Interviewer: What is the target?

Designer: An F5/8 type C domain-containing protein from Sphingobacterium. The sequence may represent just one domain.

Interviewer: And where is the site on it? Here are the sequences.

Target: MNRFFTKKSRWLVPLFLLTLGSCEKSEKREYPLLPTEKDPEMDITSYGVLSVNRENSGGNTAKEGSLKVVDNDYSTKFLINPYQNDLYIQLAFPGGIAVTSYIVASADDAPARDPKDWELVGSNDMQAWTVIDKKEGYVFSARNQKVRFDTSNKEKYKYYRFNVKAISGGTGLFQMAELRLINDPQVQ

Starting binder: QDDDDDDDDDDDDDDKKKRKKQQKKFKKTLSPSQRAAFERLERFMEKNGLGDFDLKLMKLYILQQQ

Predicted complex (target, then binder):
Amino acid sequence: MNRFFTKKSRWLVPLFLLTLGSCEKSEKREYPLLPTEKDPEMDITSYGVLSVNRENSGGNTAKEGSLKVVDNDYSTKFLINPYQNDLYIQLAFPGGIAVTSYIVASADDAPARDPKDWELVGSNDMQAWTVIDKKEGYVFSARNQKVRFDTSNKEKYKYYRFNVKAISGGTGLFQMAELRLINDPQVQ
Amino acid sequence: QDDDDDDDDDDDDDDKKKRKKQQKKFKKTLSPSQRAAFERLERFMEKNGLGDFDLKLMKLYILQQQ
Repeated sequence: MNRFFTKKSRWLVPLFLLTLGSCEKSEKREYPLLPTEKDPEMDITSYGVLSVNRENSGGNTAKEGSLKVVDNDYSTKFLINPYQNDLYIQLAFPGGIAVTSYIVASADDAPARDPKDWELVGSNDMQAWTVIDKKEGYVFSARNQKVRFDTSNKEKYKYYRFNVKAISGGTGLFQMAELRLINDPQVQ
Repeated sequence: QDDDDDDDDDDDDDDKKKRKKQQKKFKKTLSPSQRAAFERLERFMEKNGLGDFDLKLMKLYILQQQ
């Protein structure tokens, strides 16, 4: 007699697909993209848009115009006559980037015209400013001296100002060869 | 001066789209050396995740590079 009536109460079990993964252990490690410790510091000055609140009488492209303070040529200088204690040099970046150190270079002559008291400040709106570094009574020991200043700043700002609060002597002239802003990619 | 400003898109980032379109138009007017300076700035912006450089700042940047 017919024994073909097996109860097909067995549902089709796709359990054979349960062995498809040899190990479904999440081997995706979510490593953040970090700079390696081999990534060098970067001079970002050339990517900033320069502005000043006081300009050399010959204009910004003059022999002693403001563009000479960020041209990466330490033999040129920015000169202001008369100096006033609200003088600033500003660099504006496309977005927030951290400046962790900076370079100030003295000009070729007349040390009485050197910056003596200054602040480096950062902002994202040009209204609220944070002091990143401050010098009082600084004396350059040579002409065209390149001096690096390290800061503790880790914050990203779009705008940076170098505020010249006093000059070294009573001549009423300010001059400076160069300002450079440096980013350490390890601090992002 | 060909002022074709009819590409106004009213999305959440419409200012970004407008800026990018204006930058493309401006880039086409540049000399080869000016274009190289512009492209250096673009690479810097991309590398550092910076995006919102307006056209006035781009023009000033180009002029300052000589």

Designer: It combines a stretch from M42 to L50, including Y47 and V49, with another from A92 to I97, plus nearby residues such as L67. The binder faces it with its second and third helices and the loop between them. Every structure and binding effect here is computed, not measured. Each variant is compared with the best design so far, the reference.

Interviewer: If we make L60H, do we lose affinity?

Designer: Yes, predicted affinity falls. L60, on the third helix, rests against the target's V49. The variant has no reliable placement, but a polar histidine plausibly suits that greasy neighbour less well.

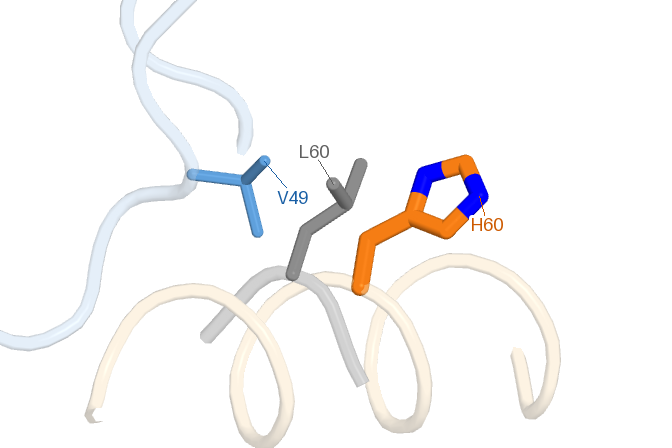
L60H beside the target's V49, with the old side chain gray, the new one orange and target residues blue. The close-ups each come from a single predicted structure, whose polar contacts are dashed; the text follows the consensus of the predictions, so the two can differ.

Interviewer: Is the F44S and N48V variant better, worse, or the same as the reference?

Designer: Far worse, by prediction, and its position is uncertain. On the second helix, F44 lies against the target's I44, Y47, P94 and I97, while N48 only grazes the target. Trading the ring for a small polar serine is the likelier problem, though the mutations aren't separated.

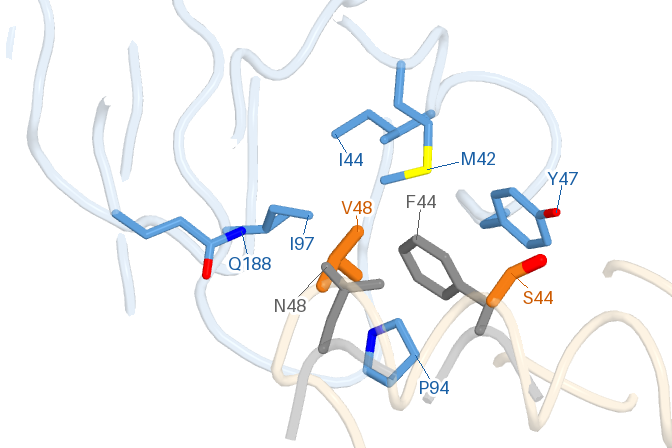
F44S and N48V laid onto the earlier pose, near target M42, I44, Y47, P94 and I97.

Interviewer: Would the binder bind better or worse after L57F?

Designer: Far better, the prediction says. On the third helix, leucine hardly reaches the target's V49, whereas phenylalanine meets V49, A92, F93 and P94. The broad ring seems to fill an underused hydrophobic patch. The binder's Q64 also gains a hydrogen bond to the target's G48 backbone, though Q65 loses its bond to S46. This becomes the reference.

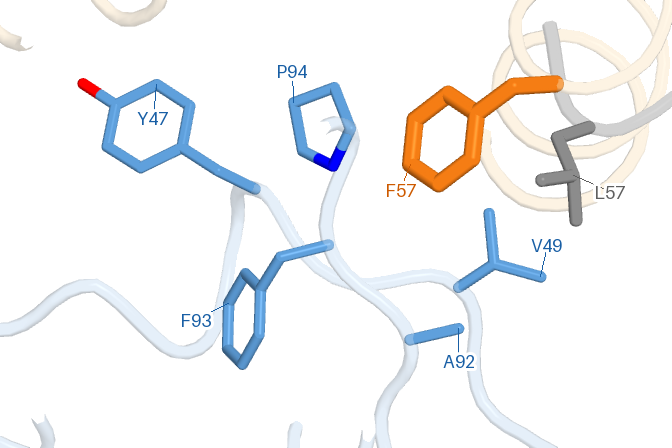
L57F among target Y47, V49, A92, F93 and P94.

Interviewer: Could L60M cost the binder some of its grip?

Designer: No, the predicted grip stays about as before. Methionine leans on the target's V49 just as leucine does, so a flexible hydrophobic chain apparently serves where histidine struggles. We keep L60.

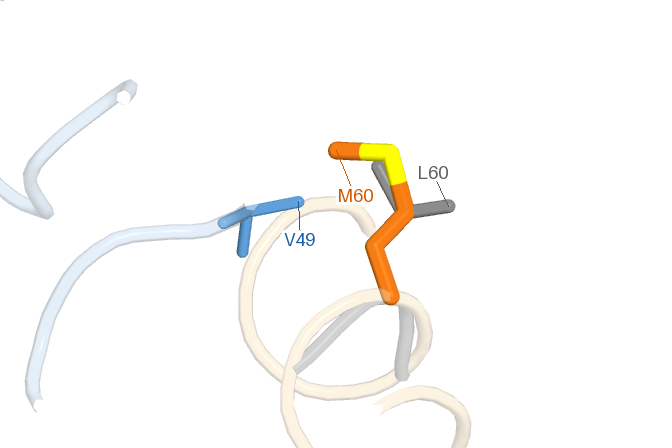
L60M next to target V49.

Interviewer: If we make F44G and M45I, do we lose affinity?

Designer: Yes, computed affinity falls steeply, and the binder sits differently. Isoleucine keeps methionine's contact with the target's P94, but glycine, having no side chain, retains almost nothing of F44's packing. That suggests an emptied patch, although M45I may contribute.

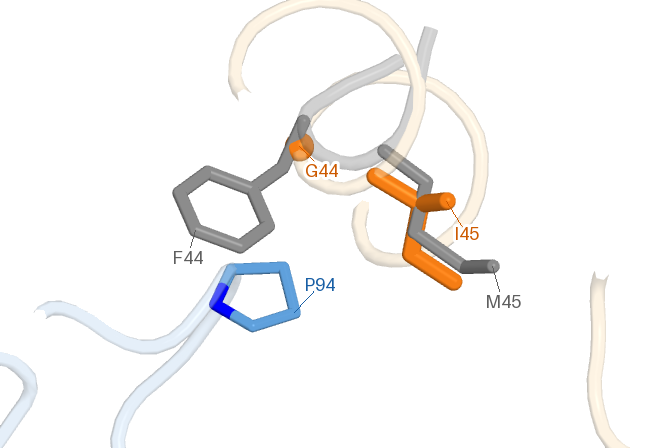
F44G and M45I near target P94, with the old binder laid onto the new pose.

Interviewer: How does the variant with L41F and F57Y compare with the reference?

Designer: It is predicted to be far worse. Position 41, on the second helix, still touches the target's Y47, and Y57 adds a hydrogen bond to that residue's backbone. However, the binder's F44 loses the target's P94, and Y61 loses its bond to the target's S46. The added bulk may unsettle neighbours, but this pair alone cannot assign blame.

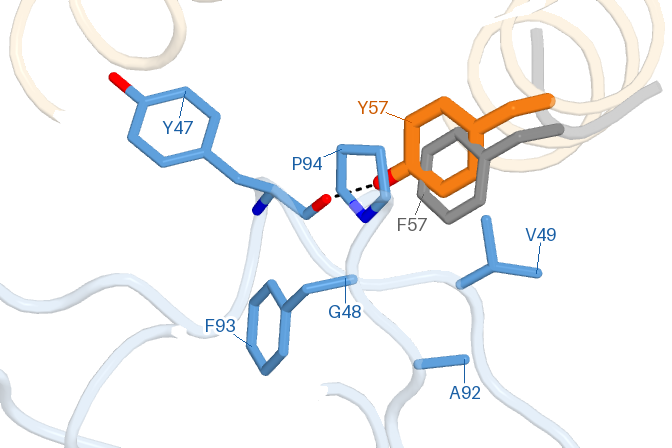
F57Y beside target Y47, V49, A92, F93 and P94.

Interviewer: Would binding be better or worse after Y61L and Q64A?

Designer: Far worse, the prediction suggests, with no dependable pose. Both sit on the third helix. Y61 hydrogen-bonds to the target's S46 backbone and covers Y47 and V49, while Q64 bonds to the backbone of the target's G48 and L50. Neither new side chain can form such bonds, which may explain the loss.

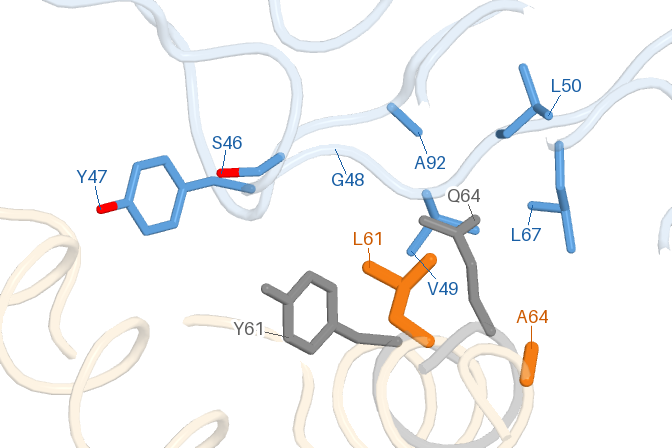
Y61L and Q64A laid onto the earlier pose, near target S46, Y47, G48, V49, L50 and L67.

Interviewer: Could F44M with Q64F cost some grip?

Designer: Yes, the modelled grip loosens greatly, and the placement is unclear. Methionine lacks F44's flat face, and phenylalanine lacks the amide with which Q64 bonds to the target's backbone. Either could matter.

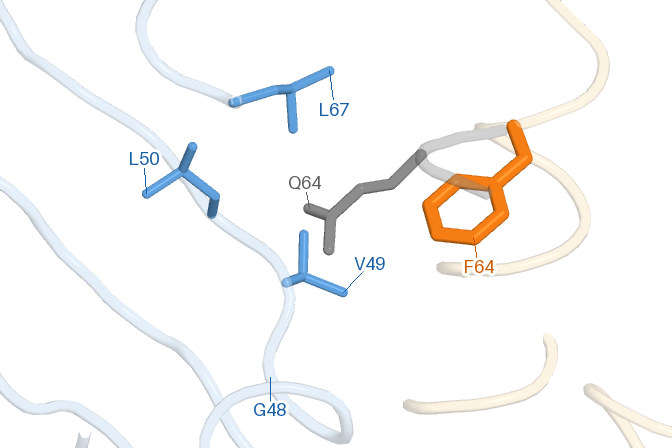
Q64F laid onto the earlier pose, near target G48, V49, L50 and L67.

Interviewer: If we make Y61S, do we lose affinity?

Designer: Yes, a great deal of predicted affinity. Serine only skims the target's S46, Y47 and V49, and the binder's Q64 loses its bond to G48. A hydroxyl alone evidently isn't enough: tyrosine's ring probably supplies both packing and the reach to bond with S46.

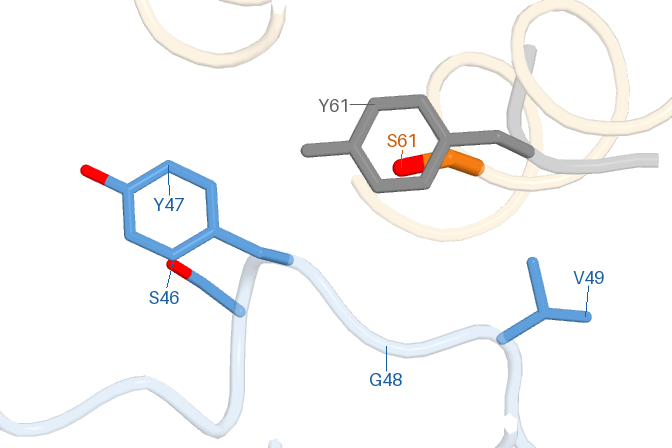
Y61S beside target S46, Y47, G48 and V49.

Interviewer: Is the N48Q and F57K variant better, worse, or the same?

Designer: Far worse, as computed. Glutamine preserves the contact N48 has with the target's I97 in the reference. Lysine, though, gives up F57's packing and just brushes the target's P94 and Y159, while the binder's L60 leaves V49. I suspect the charged chain is a poor match for this hydrophobic patch, but it isn't isolated here.

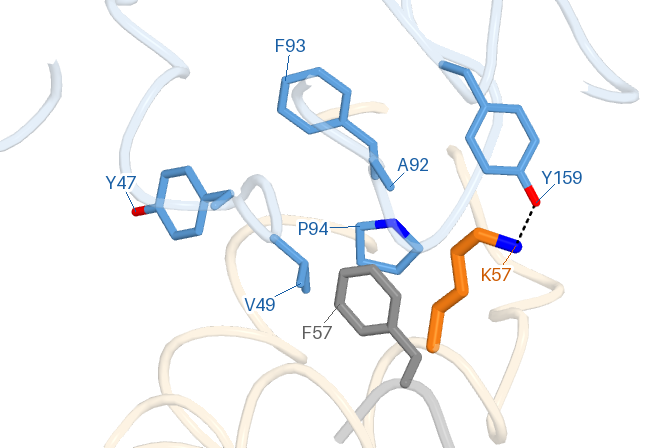
F57K near target V49, A92, F93, P94 and Y159.

Interviewer: Would the binder bind better or worse after F57Y alone?

Designer: Neither, predicted binding is similar. The ring still meets the target's V49, F93 and P94, and tyrosine adds hydrogen bonds to the Y47 and A92 backbone, perhaps offset by the binder's Y61 losing its bond to S46. So the earlier paired loss seems to need L41F, alone or in combination. F57 stays.

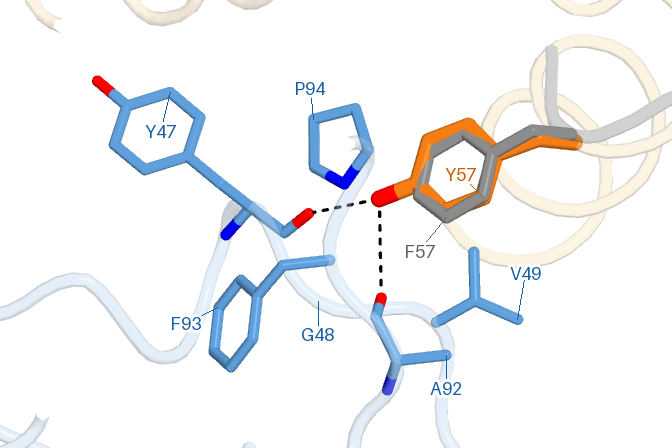
F57Y among target Y47, V49, A92, F93 and P94.

Interviewer: Could E42L with L50I cost some grip?

Designer: No, the predicted grip tightens. In the binder's loop, L50 touches the target's G95, while isoleucine reaches P94 as well. The binder's L41 also gains P94. Position 42, on the second helix, has no lasting target contact either way. Closer packing around the proline is a plausible reason, but E42L could act indirectly. Both mutations enter the reference.

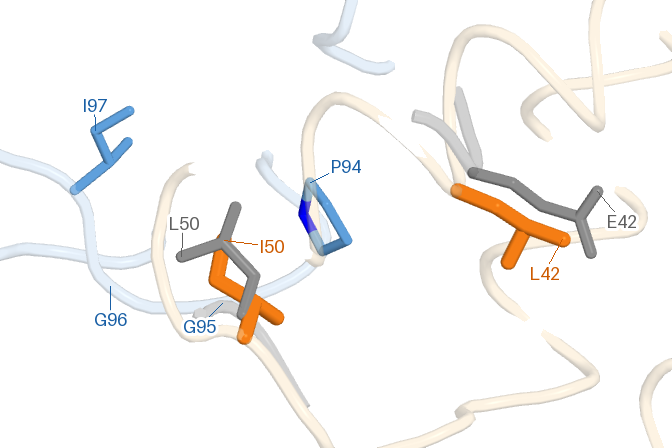
L50I and E42L, with target P94, G95, G96 and I97.

Interviewer: If we make F57A, do we lose affinity?

Designer: Yes, computed affinity drops sharply. Alanine scarcely reaches the target's V49 and leaves A92, F93 and P94 behind. The binder's Y61 and Q64 also lose the contacts they gained with L57F, so the ring seems to help seat the whole helix.

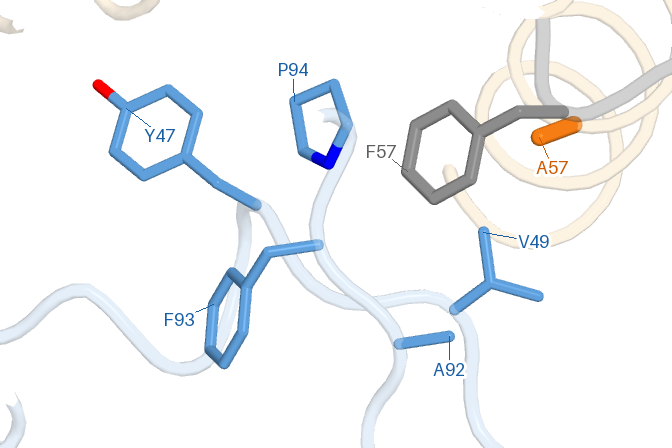
F57A near target Y47, V49, A92, F93 and P94.

Interviewer: Where does the I50V and F57K variant stand against the reference?

Designer: Far below it in predicted binding, with no trustworthy pose. Valine shortens the side chain facing the target's P94 and G95, and lysine again replaces the ring with a charge. That fits the other losses at 57, but tells us little about valine.

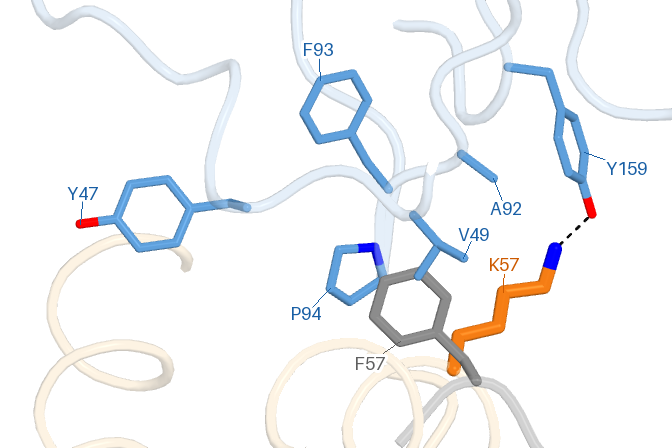
F57K with target Y47, V49, A92, F93, P94 and Y159.

Interviewer: Would binding be better or worse after I50N and L60K?

Designer: Far worse, according to the prediction. Asparagine trades contact with the target's P94 and G95 for hydrogen bonds to the G96 backbone. Lysine still touches the target's V49, but brings a charge beside it. The binder's K47 gains a salt bridge to the target's D39, while F44 loses P94. The new polar contacts apparently don't repay the lost hydrophobic fit.

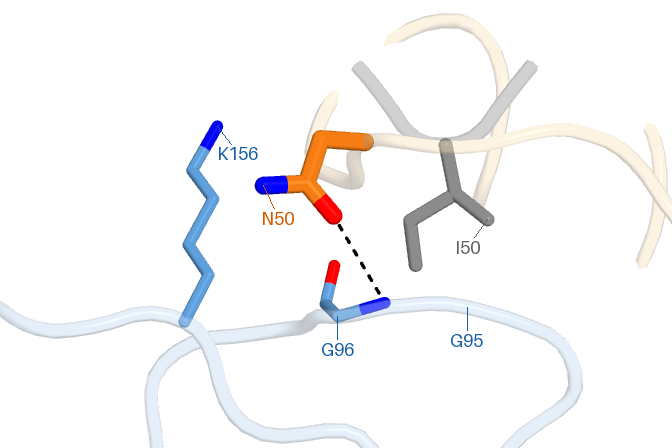
I50N near target G95, G96 and K156, with the old binder laid onto the new pose.

Interviewer: Could N48F cost some grip?

Designer: No, the expected grip is about unchanged. Phenylalanine keeps asparagine's contact with the target's I97 and adds M42 and N183, while the binder's L41 loses P94. The contacts don't clearly explain why the extra packing brings no gain. N48 stays.

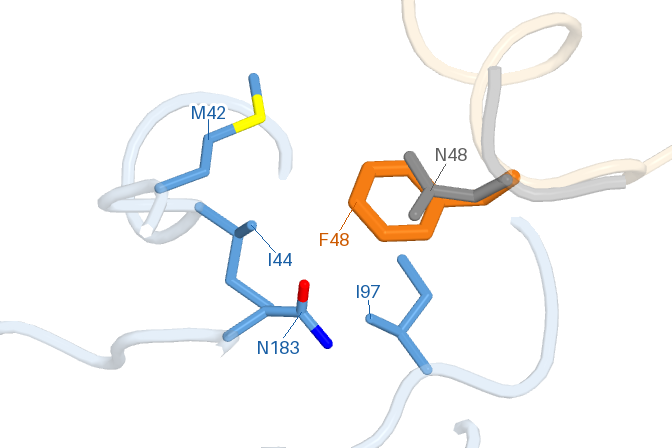
N48F beside target M42, I44, I97 and N183.

Interviewer: If we make F44M and F57A, do we lose affinity?

Designer: Yes, predicted affinity falls a long way, and the binder has no clear position. Both rings that meet the target's P94 are gone. F57A alone is already very costly, so methionine's share remains unknown.

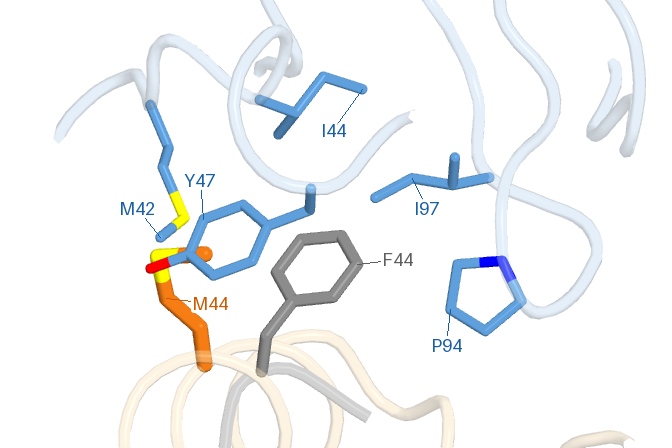
F44M laid onto the earlier pose, near target M42, I44, Y47, P94 and I97.

Interviewer: Is the R40Q and F44L variant better, worse, or the same?

Designer: About the same by prediction, though the pose shifts. Position 40, on the second helix, only grazes the target's Y47 with either residue. Leucine keeps the target's Y47 and I97 but loses M42, I44 and P94, while the binder's I50 picks up I97. So 44 apparently needn't be aromatic, at least in this pairing. The reference stands.

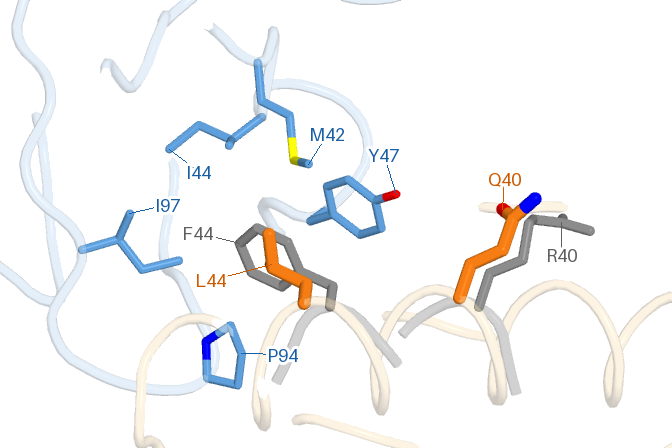
F44L and R40Q, with target M42, I44, Y47, P94 and I97.

Interviewer: Which design comes out best overall?

Designer: The one carrying L57F, E42L and L50I. It is predicted to bind far better than the start, with a confidently modelled interface that also includes a salt bridge from the binder's D54 to the target's K158.

Final binder: QDDDDDDDDDDDDDDKKKRKKQQKKFKKTLSPSQRAAFERLLRFMEKNGIGDFDLKFMKLYILQQQ

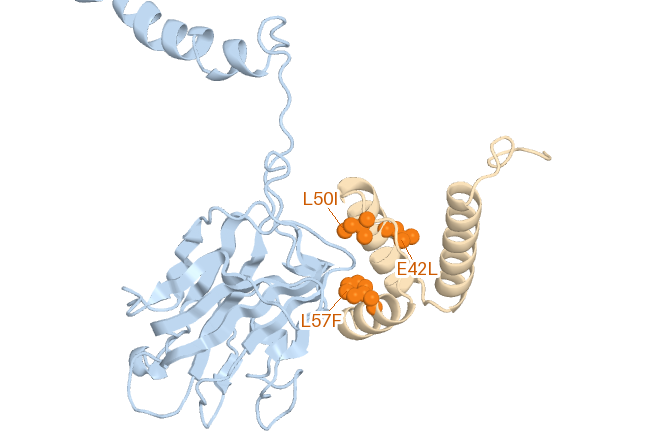
The final complex, with the target pale blue, the binder pale orange and side chains that differ from the start as orange spheres.

Interviewer: So what does this target want from a binder?

Designer: The predictions favor hydrophobic cover from the target's Y47 and V49 across to P94 and I97, with hydrogen bonds to exposed backbone alongside. On the binder, they favor an aromatic ring at 57, phenylalanine or tyrosine, and a sizeable hydrophobe at 44, phenylalanine or possibly leucine. Position 61 does best as tyrosine, and 60 takes leucine or methionine. Isoleucine at 50, with L42, and glutamine at 64 are also favored, though that evidence comes from paired mutations.

They argue against small side chains at 44, 57 and 61, polar or charged replacements at 50 and 60, lysine at 57, and probably extra bulk at 41. Added contacts or hydrogen bonds don't guarantee a predicted gain, especially when they disturb the central packing.